# Mutating a nanobody against a family 2 glycosyltransferase

The site posed a mixed chemical problem: a helix bearing polar and charged side chains lay beside a largely hydrophobic patch of strands and helix, and one binder had to complement both. The target was a glycosyltransferase family 2 protein from Bacillota, possibly a single domain of it, and the binder was a 118-residue nanobody. Nothing was measured in a laboratory: the structures were computed, and each effect was judged from a prediction model's score for the interface.

Target: MSKVSIIVPIYKVENFLGRCINSIVNQSYKNLEIILVDDGSPDKCGVMIDEYKKSDSRIISLHKKNGGLSDARNYGMKYVTGEYVFFLDSDDYIELDTIEYLVENIKKTMLT

Starting nanobody: QVQLVEYGGGSVQAGGYLRLSCVASGSISPPYLMGWYRQAPGKERELVASIISDGTIDYADSVKGRFTISRDNAKNTVYLQMNSLKPEDTAVYYCAAVLSLGSINLYWGQGTQVTVSS

In silico complex, binder last:
């Protein structure tokens, strides 16, 4: 129901990026906007996110000149259309039910 | 219980100035990200300016050189100084905040109308 925008800043993580993106694509919560921000990565990350975009229509692949972690996150905010925003580091991953759990918890808090 | 409240909207002639402020009440620590979005009738909401707690700033191309975002972390407040206003800046301006990393929280103000007449 509510759309969750996931922003992933990406720099020099070609060996970890696949598990990160797959953990997002395979979430039990399906209403996602997946914003992948290539922060001018010198490795294969830029090509990788463009390939992932071809296989999942929820993915937005973005490329910018290197500016650092905060700059990449801030850049991703330009593309957010979701009701909620989640920042995920590109060398990390999340459990399959993470977003569903977070959405349930924030809605329970709003009842107060 | 976090609430965002905008101040400073109004009507002004083209070439004029306005200063928006937004207070994040109910938050003990400064939000990680604060920013301003705007939405004109019949258009999609767009980011105007955003500022991270470390001072990193971004602007929409359409406002660069005319608008300045700043924040006062001690007051959990973000400001938008809008100079050289144009009729196309007419919109409802919304304050937004992301309190912390590692959660999905994105908070919105109720919005404040900015009207720029030619």
């Amino acid at each position: 129901m509510s759309k969750v925008s996931i922003i992933v800043p990406i720099y020099k993580v070609e060996n970890f990026l696949g598990r990160c993106i797959n953990s997002i694509v395979n979430q039990s919560y399906k209403n996602l906007e997946i914003i992948l921000v290539d922060d001018g990565s010198p490795d294969k990350c830029g090509v990788m996110i463009d390939e992932y975009k071809k296989s999942d229509s929820r993915i937005i692949s973005l490329h910018k000149k290197n500016g650092g972690l905060s700059d990449a996150r801030n850049y991703g905010m330009k593309y957010v259309t979701g009701e909620y925003v989640f920042f995920l580091d590109s060398d990390d991953y999340i459990e399959l039910d993470t977003i569903e759990y977070l959405v349930e918890n924030i809605k329970k808090t709003m009842l107060t | 219980q976090v609430q965002l409240v905008e101040y400073g909207g109004g009507s002004v002639q083209a070439g004029g100035y306005l200063r928006l402020s937004c207070v994040a009440s109910g938050s003990i620590s400064p939000p990680y990200l604060m920013g301003w979005y705007r939405q004109a009738p019949g258009k999609e909401r767009e980011l105007v300016a955003s500022i991270i707690s470390d001072g990193t700033i971004d602007y929409a191309d359409s406002v660069k050189g005319r608008f300045t975002i700043s924040r006062d972390n001690a007051k959990n407040t973000v400001y938008l100084q809008m100079n050289s206003l144009k009729p196309e800046d007419t919109a409802v301006y919304y304050c937004a905040a992301v309190l912390s990393l590692g959660s999905i929280n994105l908070y919105w103000g109720q919005g404040t109308q900015v009207t720029v007449s030619s």

Numbering is sequential along each chain, not by an antibody scheme. Target residues are marked as such, and all others belong to the binder. Each trial mutated the incumbent, the best design up to that point.

## 1. L33I/I52A

L33 in CDR1 packed on target M77, and I52 in CDR2 on target S70 and N74. The pair was predicted to destabilize the complex. I33 kept its contact, but A52 hardly reached the helix, suggesting that a methyl group was too small there.

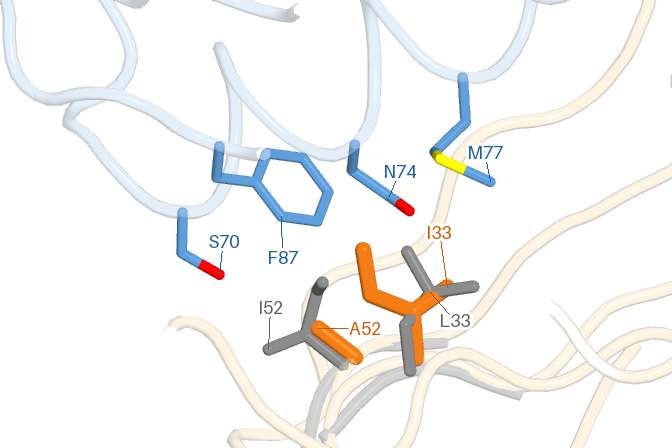
L33I/I52A near target S70, N74 and M77, with old side chains gray, new ones orange and target residues blue. Dashes in these pictures mark polar contacts in a single prediction; the text goes by what most predictions agree on, which may be fewer bonds.

## 2. Y32F/I104T

Y32 in CDR1 hydrogen-bonded to target R73 and packed on target R73 and F87. I104 in CDR3 lay against target Y84, F86, L102 and V103, with a backbone bond to target V85. The variant was far inferior by the score. F32 lost the hydrogen bond, and T104 packed only on target F86 and L102. Placing a hydroxyl in this hydrophobic patch may have been costly.

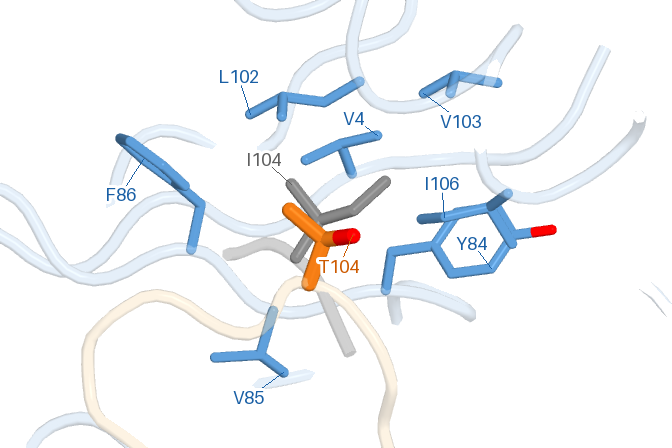
I104T among target Y84, F86, L102 and V103.

## 3. S50E/L106I

S50 in CDR2 hydrogen-bonded to target N74 through its side chain and backbone, while L106 in CDR3 packed on target V85. Strong destabilization was predicted. The model found no reliable binding arrangement, so contacts could not explain the loss.

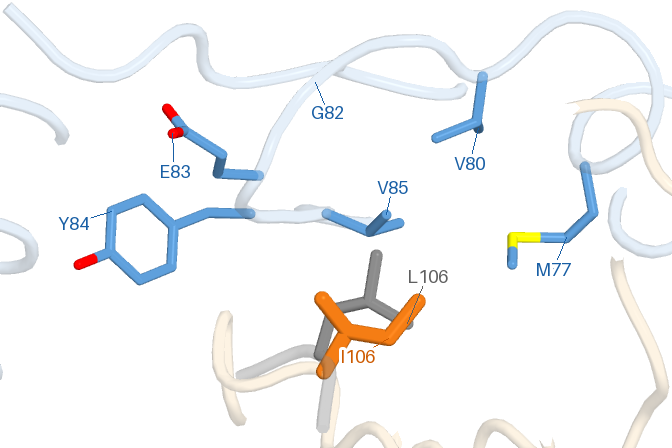
L106I beside target E83, Y84 and V85.

## 4. I57T/I104G

I57 in CDR2 only grazed target N74, whereas I104 occupied the hydrophobic patch. The score placed this design below the incumbent. T57 remained peripheral, and G104 kept the backbone bond but lost all packing, the likelier cause.

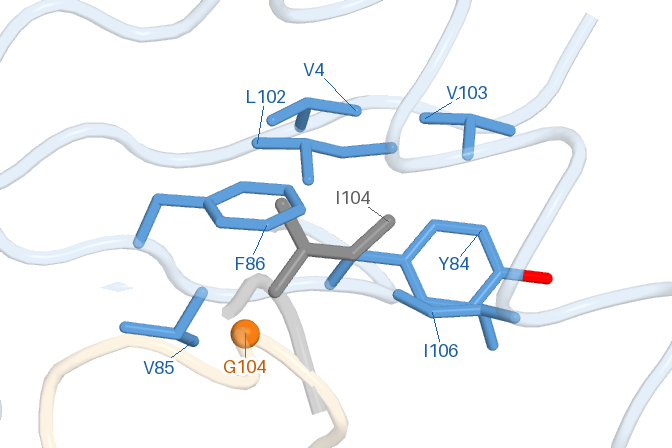
I104G beside target V85, F86 and L102.

## 5. Y32V/I57V

These mutations shortened Y32, which met target R73 and F87, and the peripheral I57. They were predicted to destabilize the complex greatly. V32 made no lasting contact, probably for lack of reach, and the backbone bond to target V85 shifted from I104 to N105.

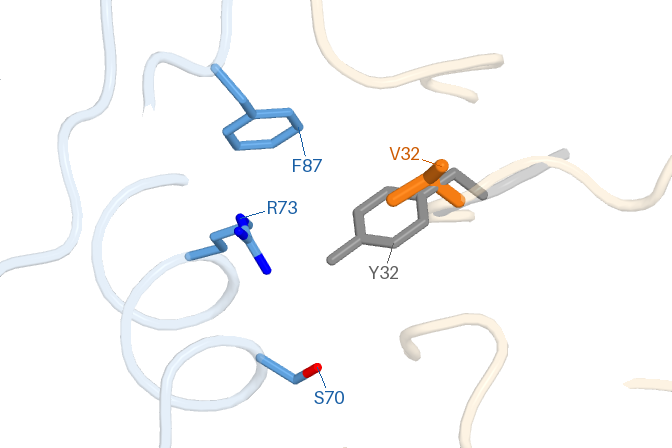
Y32V near target S70, R73 and F87.

## 6. Y32Q/I57H/L106H

Polar residues replaced Y32 at target R73, I57 near target N74 and L106 on target V85. The result was much inferior by the score. Its placement on the target was too uncertain to identify a cause.

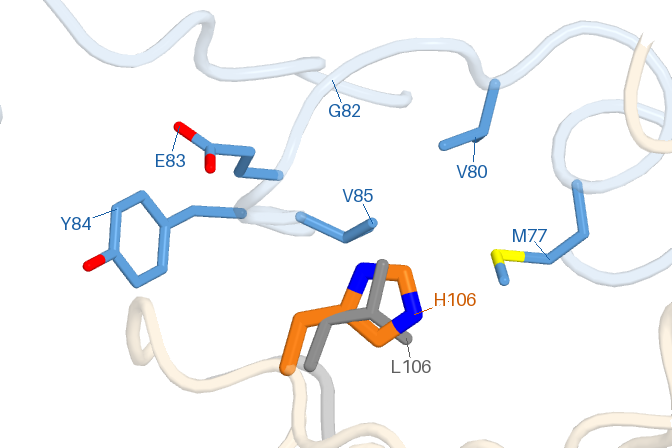
L106H beside target E83, Y84 and V85.

## 7. L33I/I57T/G102H

L33 rested on target M77, I57 skimmed target N74, and G102 in CDR3 had no persistent contact. Together the mutations were predicted to destabilize the complex. I33 added target F87 as V98 lost it, and H102 found no partner. This exchange did not clearly account for the decline.

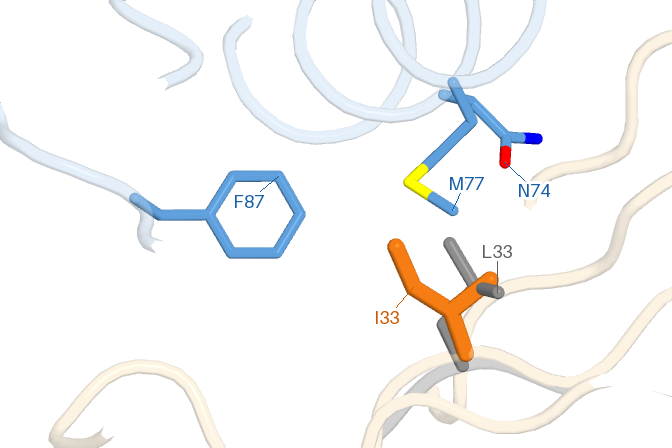
L33I near target M77 and F87.

## 8. Y32A/I104F

This trial removed the ring that met target R73 and F87 and introduced one at position 104, against target F86 and L102. The design was far inferior by the score and could not be placed reliably. Lost reach at 32 or crowding at 104 was plausible, but neither was demonstrated.

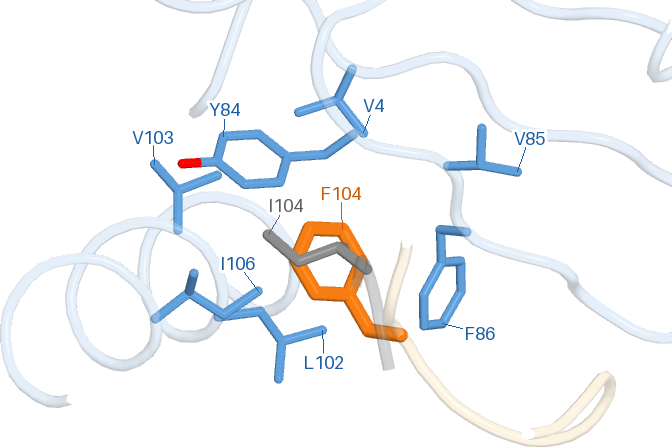
I104F among target Y84, F86 and L102.

## 9. T56P/D58V

In CDR2, T56 packed on target S70 and D71, while D58 touched target N74 and formed a salt bridge with target K78. The pair was predicted to stabilize the complex and was carried forward.

P56 retained the packing and gained a backbone hydrogen bond to target N74, and V58 packed on target N74 and K78. Y32 gained a bond to target S70, Y59 lost its backbone bond to target K78, and N105 took over the one to target V85. Proline may have stiffened the loop in a suitable shape, and the salt bridge at 58 appeared dispensable.

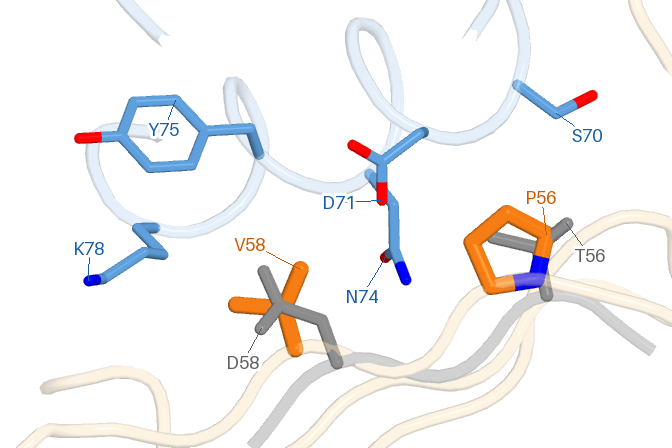
T56P/D58V along target S70, D71, N74 and K78.

## 10. I52T/I104V

I52 covered target S70 and N74, and I104 touched target Y84, F86, L102, V103 and I106. The variant was superior by the score and became the incumbent. T52 kept both contacts, while V104 packed on target V4, Y84, F86 and L102. Both remained β-branched. Threonine may have suited the polar helix and valine the hydrophobic patch, though neither was tested alone.

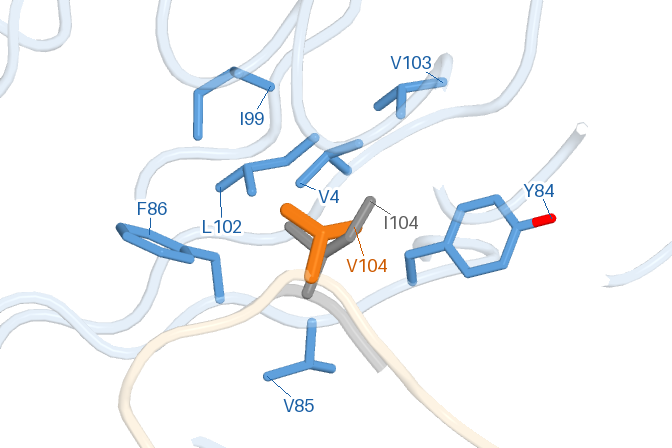
I104V among target V4, Y84, F86 and L102.

## 11. I28T/L33I/S103T

I28 in CDR1 had no stable contact, L33 packed on target N74 and M77, and S103 in CDR3 brushed target V85 and F86. Stabilization was predicted, and all three mutations were retained.

I33 bridged target M77 and F87, V98 gained target M77, and Y32 left target F87. Neither threonine made substantial contact. Better hydrophobic packing was a possible reason, but L33I had also appeared in two inferior designs and could not be credited alone.

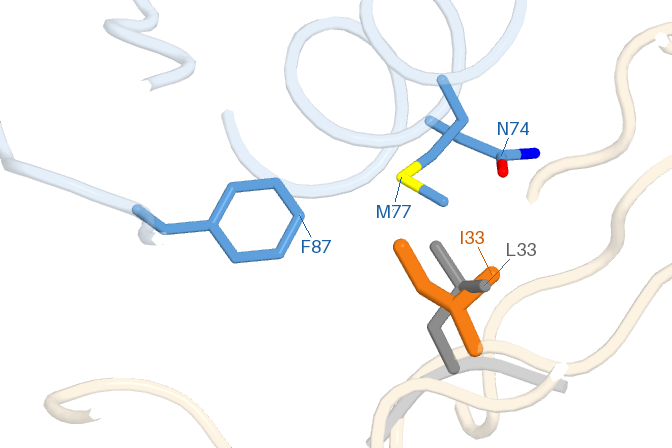
L33I between target N74, M77 and F87.

## 12. I33E/I57M

I33 spanned target M77 and F87, while I57 lay at the edge of target D71 and N74. The mutations were predicted to destabilize the complex severely. E33 touched only target M77, with which V98 lost its packing and framework Y37 its hydrogen bond. A carboxylate was probably ill suited to these nonpolar surroundings.

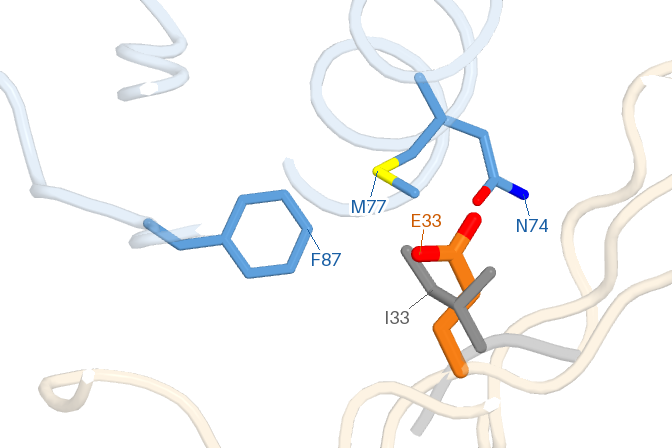
I33E near target M77 and F87.

## 13. S50L/I51T

S50 hydrogen-bonded to target N74, which neighboring I51 scarcely touched. By the score, the design was inferior. L50 packed on target M77 but lost the hydrogen bonds, T51 made no regular contact, and T52 came off the helix. The larger side chain at 50 may have displaced its neighbors.

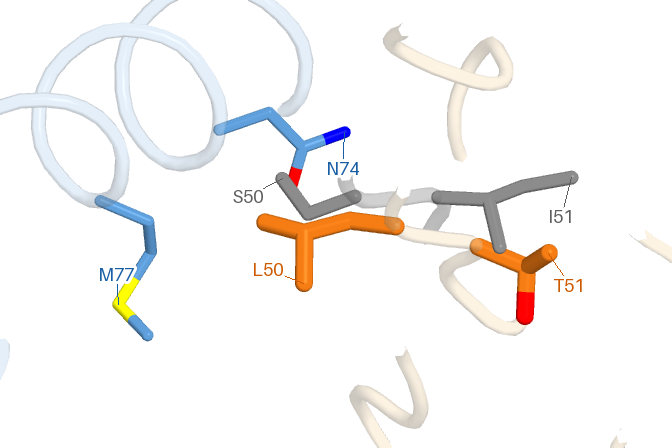
S50L/I51T beside target N74 and M77.

## 14. T52I/G102H/V104I

T52 packed on target S70 and N74, G102 bordered target F86, F87 and L102, and V104 sat in the hydrophobic patch. A large destabilization was predicted. Both isoleucines packed much as before, and H102 only grazed target F86, so contacts explained little. The result was consistent with trial 10, which it reversed, although histidine may also have strained CDR3.

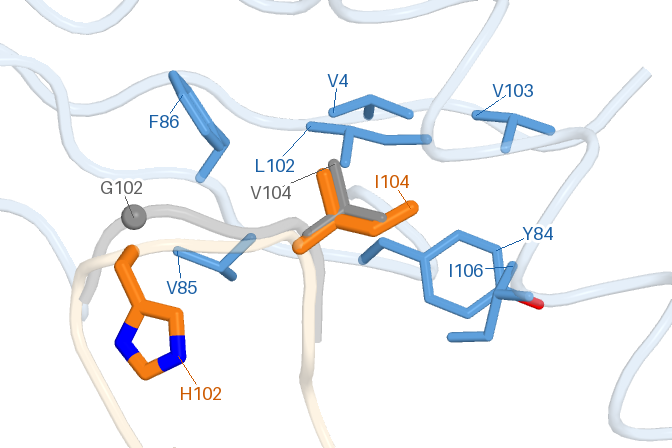
V104I/G102H near target Y84, F86 and L102.

## 15. S50M/I57Y

Larger residues replaced S50, bonded to target N74, and the marginal I57. The incumbent remained superior by the score. Like leucine, M50 traded the hydrogen bonds for packing on target M77, and T52 lost target N74. Y57 stayed peripheral, again suggesting that position 50 favored a small polar residue.

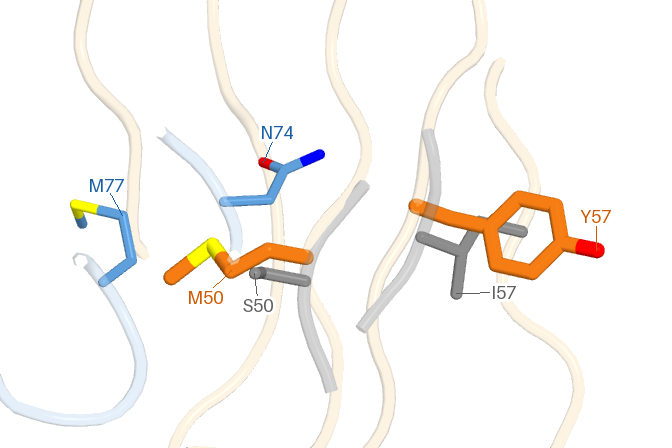
S50M/I57Y beside target N74 and M77.

## 16. G102S/L106N

G102 lightly touched the hydrophobic patch, and L106 packed on target E83, Y84 and V85. Predicted stability was essentially unchanged, and the incumbent was kept. S102 remained marginal and N106 packed only on target Y84. New hydrogen bonds from N105 and W108 to the backbone of target V85 and E83, respectively, may have compensated.

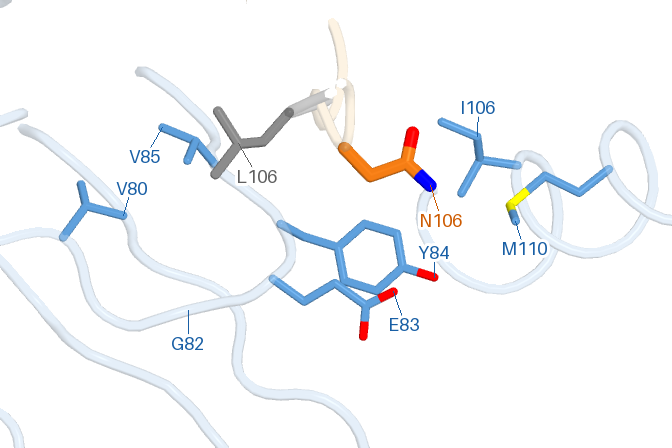
L106N beside target E83, Y84 and V85.

## 17. I33Y/T52Q/P56H

I33 packed on target M77 and F87, T52 on target S70 and N74, and P56 on target S70 and D71. This combination was far inferior by the score. Q52 and H56 gained hydrogen bonds to target S70 and D71, respectively, but the backbone bonds from 50 and 56 to target N74 disappeared, and Y33 lost target F87. The added bulk probably disturbed a close fit.

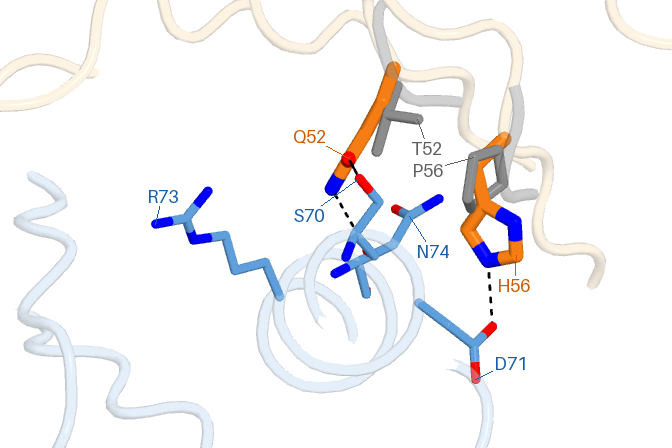
P56H/T52Q along target S70, D71 and N74.

## 18. Y32R/Y59D

Y32 hydrogen-bonded to target S70 and R73, while Y59 in CDR2 made only slight contact with target K78. The score was about level with the incumbent's, and the mutations were not adopted. R32 lay near the like-charged target R73, and D59 formed no salt bridge. The contacts did not explain this tolerance, which argued against the tyrosine's hydrogen bonds being essential.

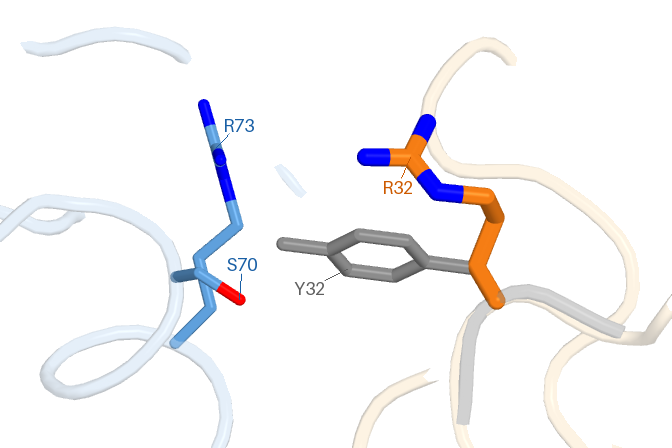
Y32R near target S70 and R73.

## Final design and site preferences

The best design came from trial 11 and carried I28T/L33I/I52T/T56P/D58V/S103T/I104V. It was far superior to the start by the score, with a confidently predicted interface.

Final nanobody: QVQLVEYGGGSVQAGGYLRLSCVASGSTSPPYIMGWYRQAPGKERELVASITSDGPIVYADSVKGRFTISRDNAKNTVYLQMNSLKPEDTAVYYCAAVLSLGTVNLYWGQGTQVTVSS

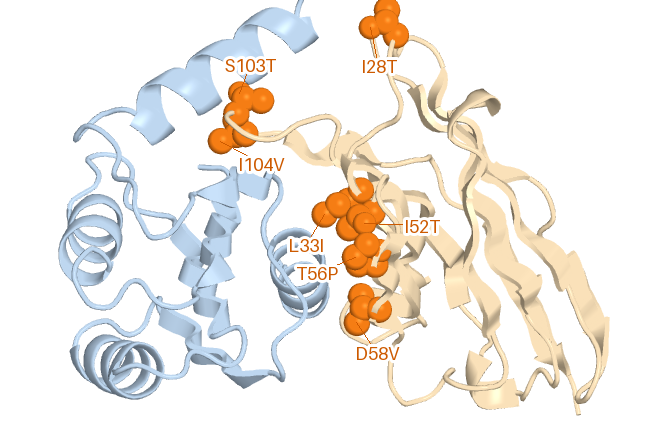
The final complex, with the target pale blue, the binder pale orange and the mutated side chains as orange spheres.

Because mutations were always combined, single-position preferences remained inferences. Along target S70, D71 and N74, the predictions favored compact CDR2 residues: hydrogen-bonding S50 and D54, with T52, P56 and V58 packed against the helix. Framework L47 and D61 supplied packing and a salt bridge at target K78. Tyrosine at 32 suited target S70 and R73, and only the arginine variant matched it.

On the nonpolar surface, the predictions favored aliphatic side chains: I33 and V98 at target M77 and F87, L101 at target R73 and F87, and V104 at target F86, L102, V103 and I106. N105 bonded to the target strand through its backbone, while neighboring 106 tolerated leucine or asparagine. The predictions disfavored designs with larger residues at 50, charge or an aromatic ring at 33, short side chains at 32, histidine at 102, or glycine, threonine or phenylalanine at 104.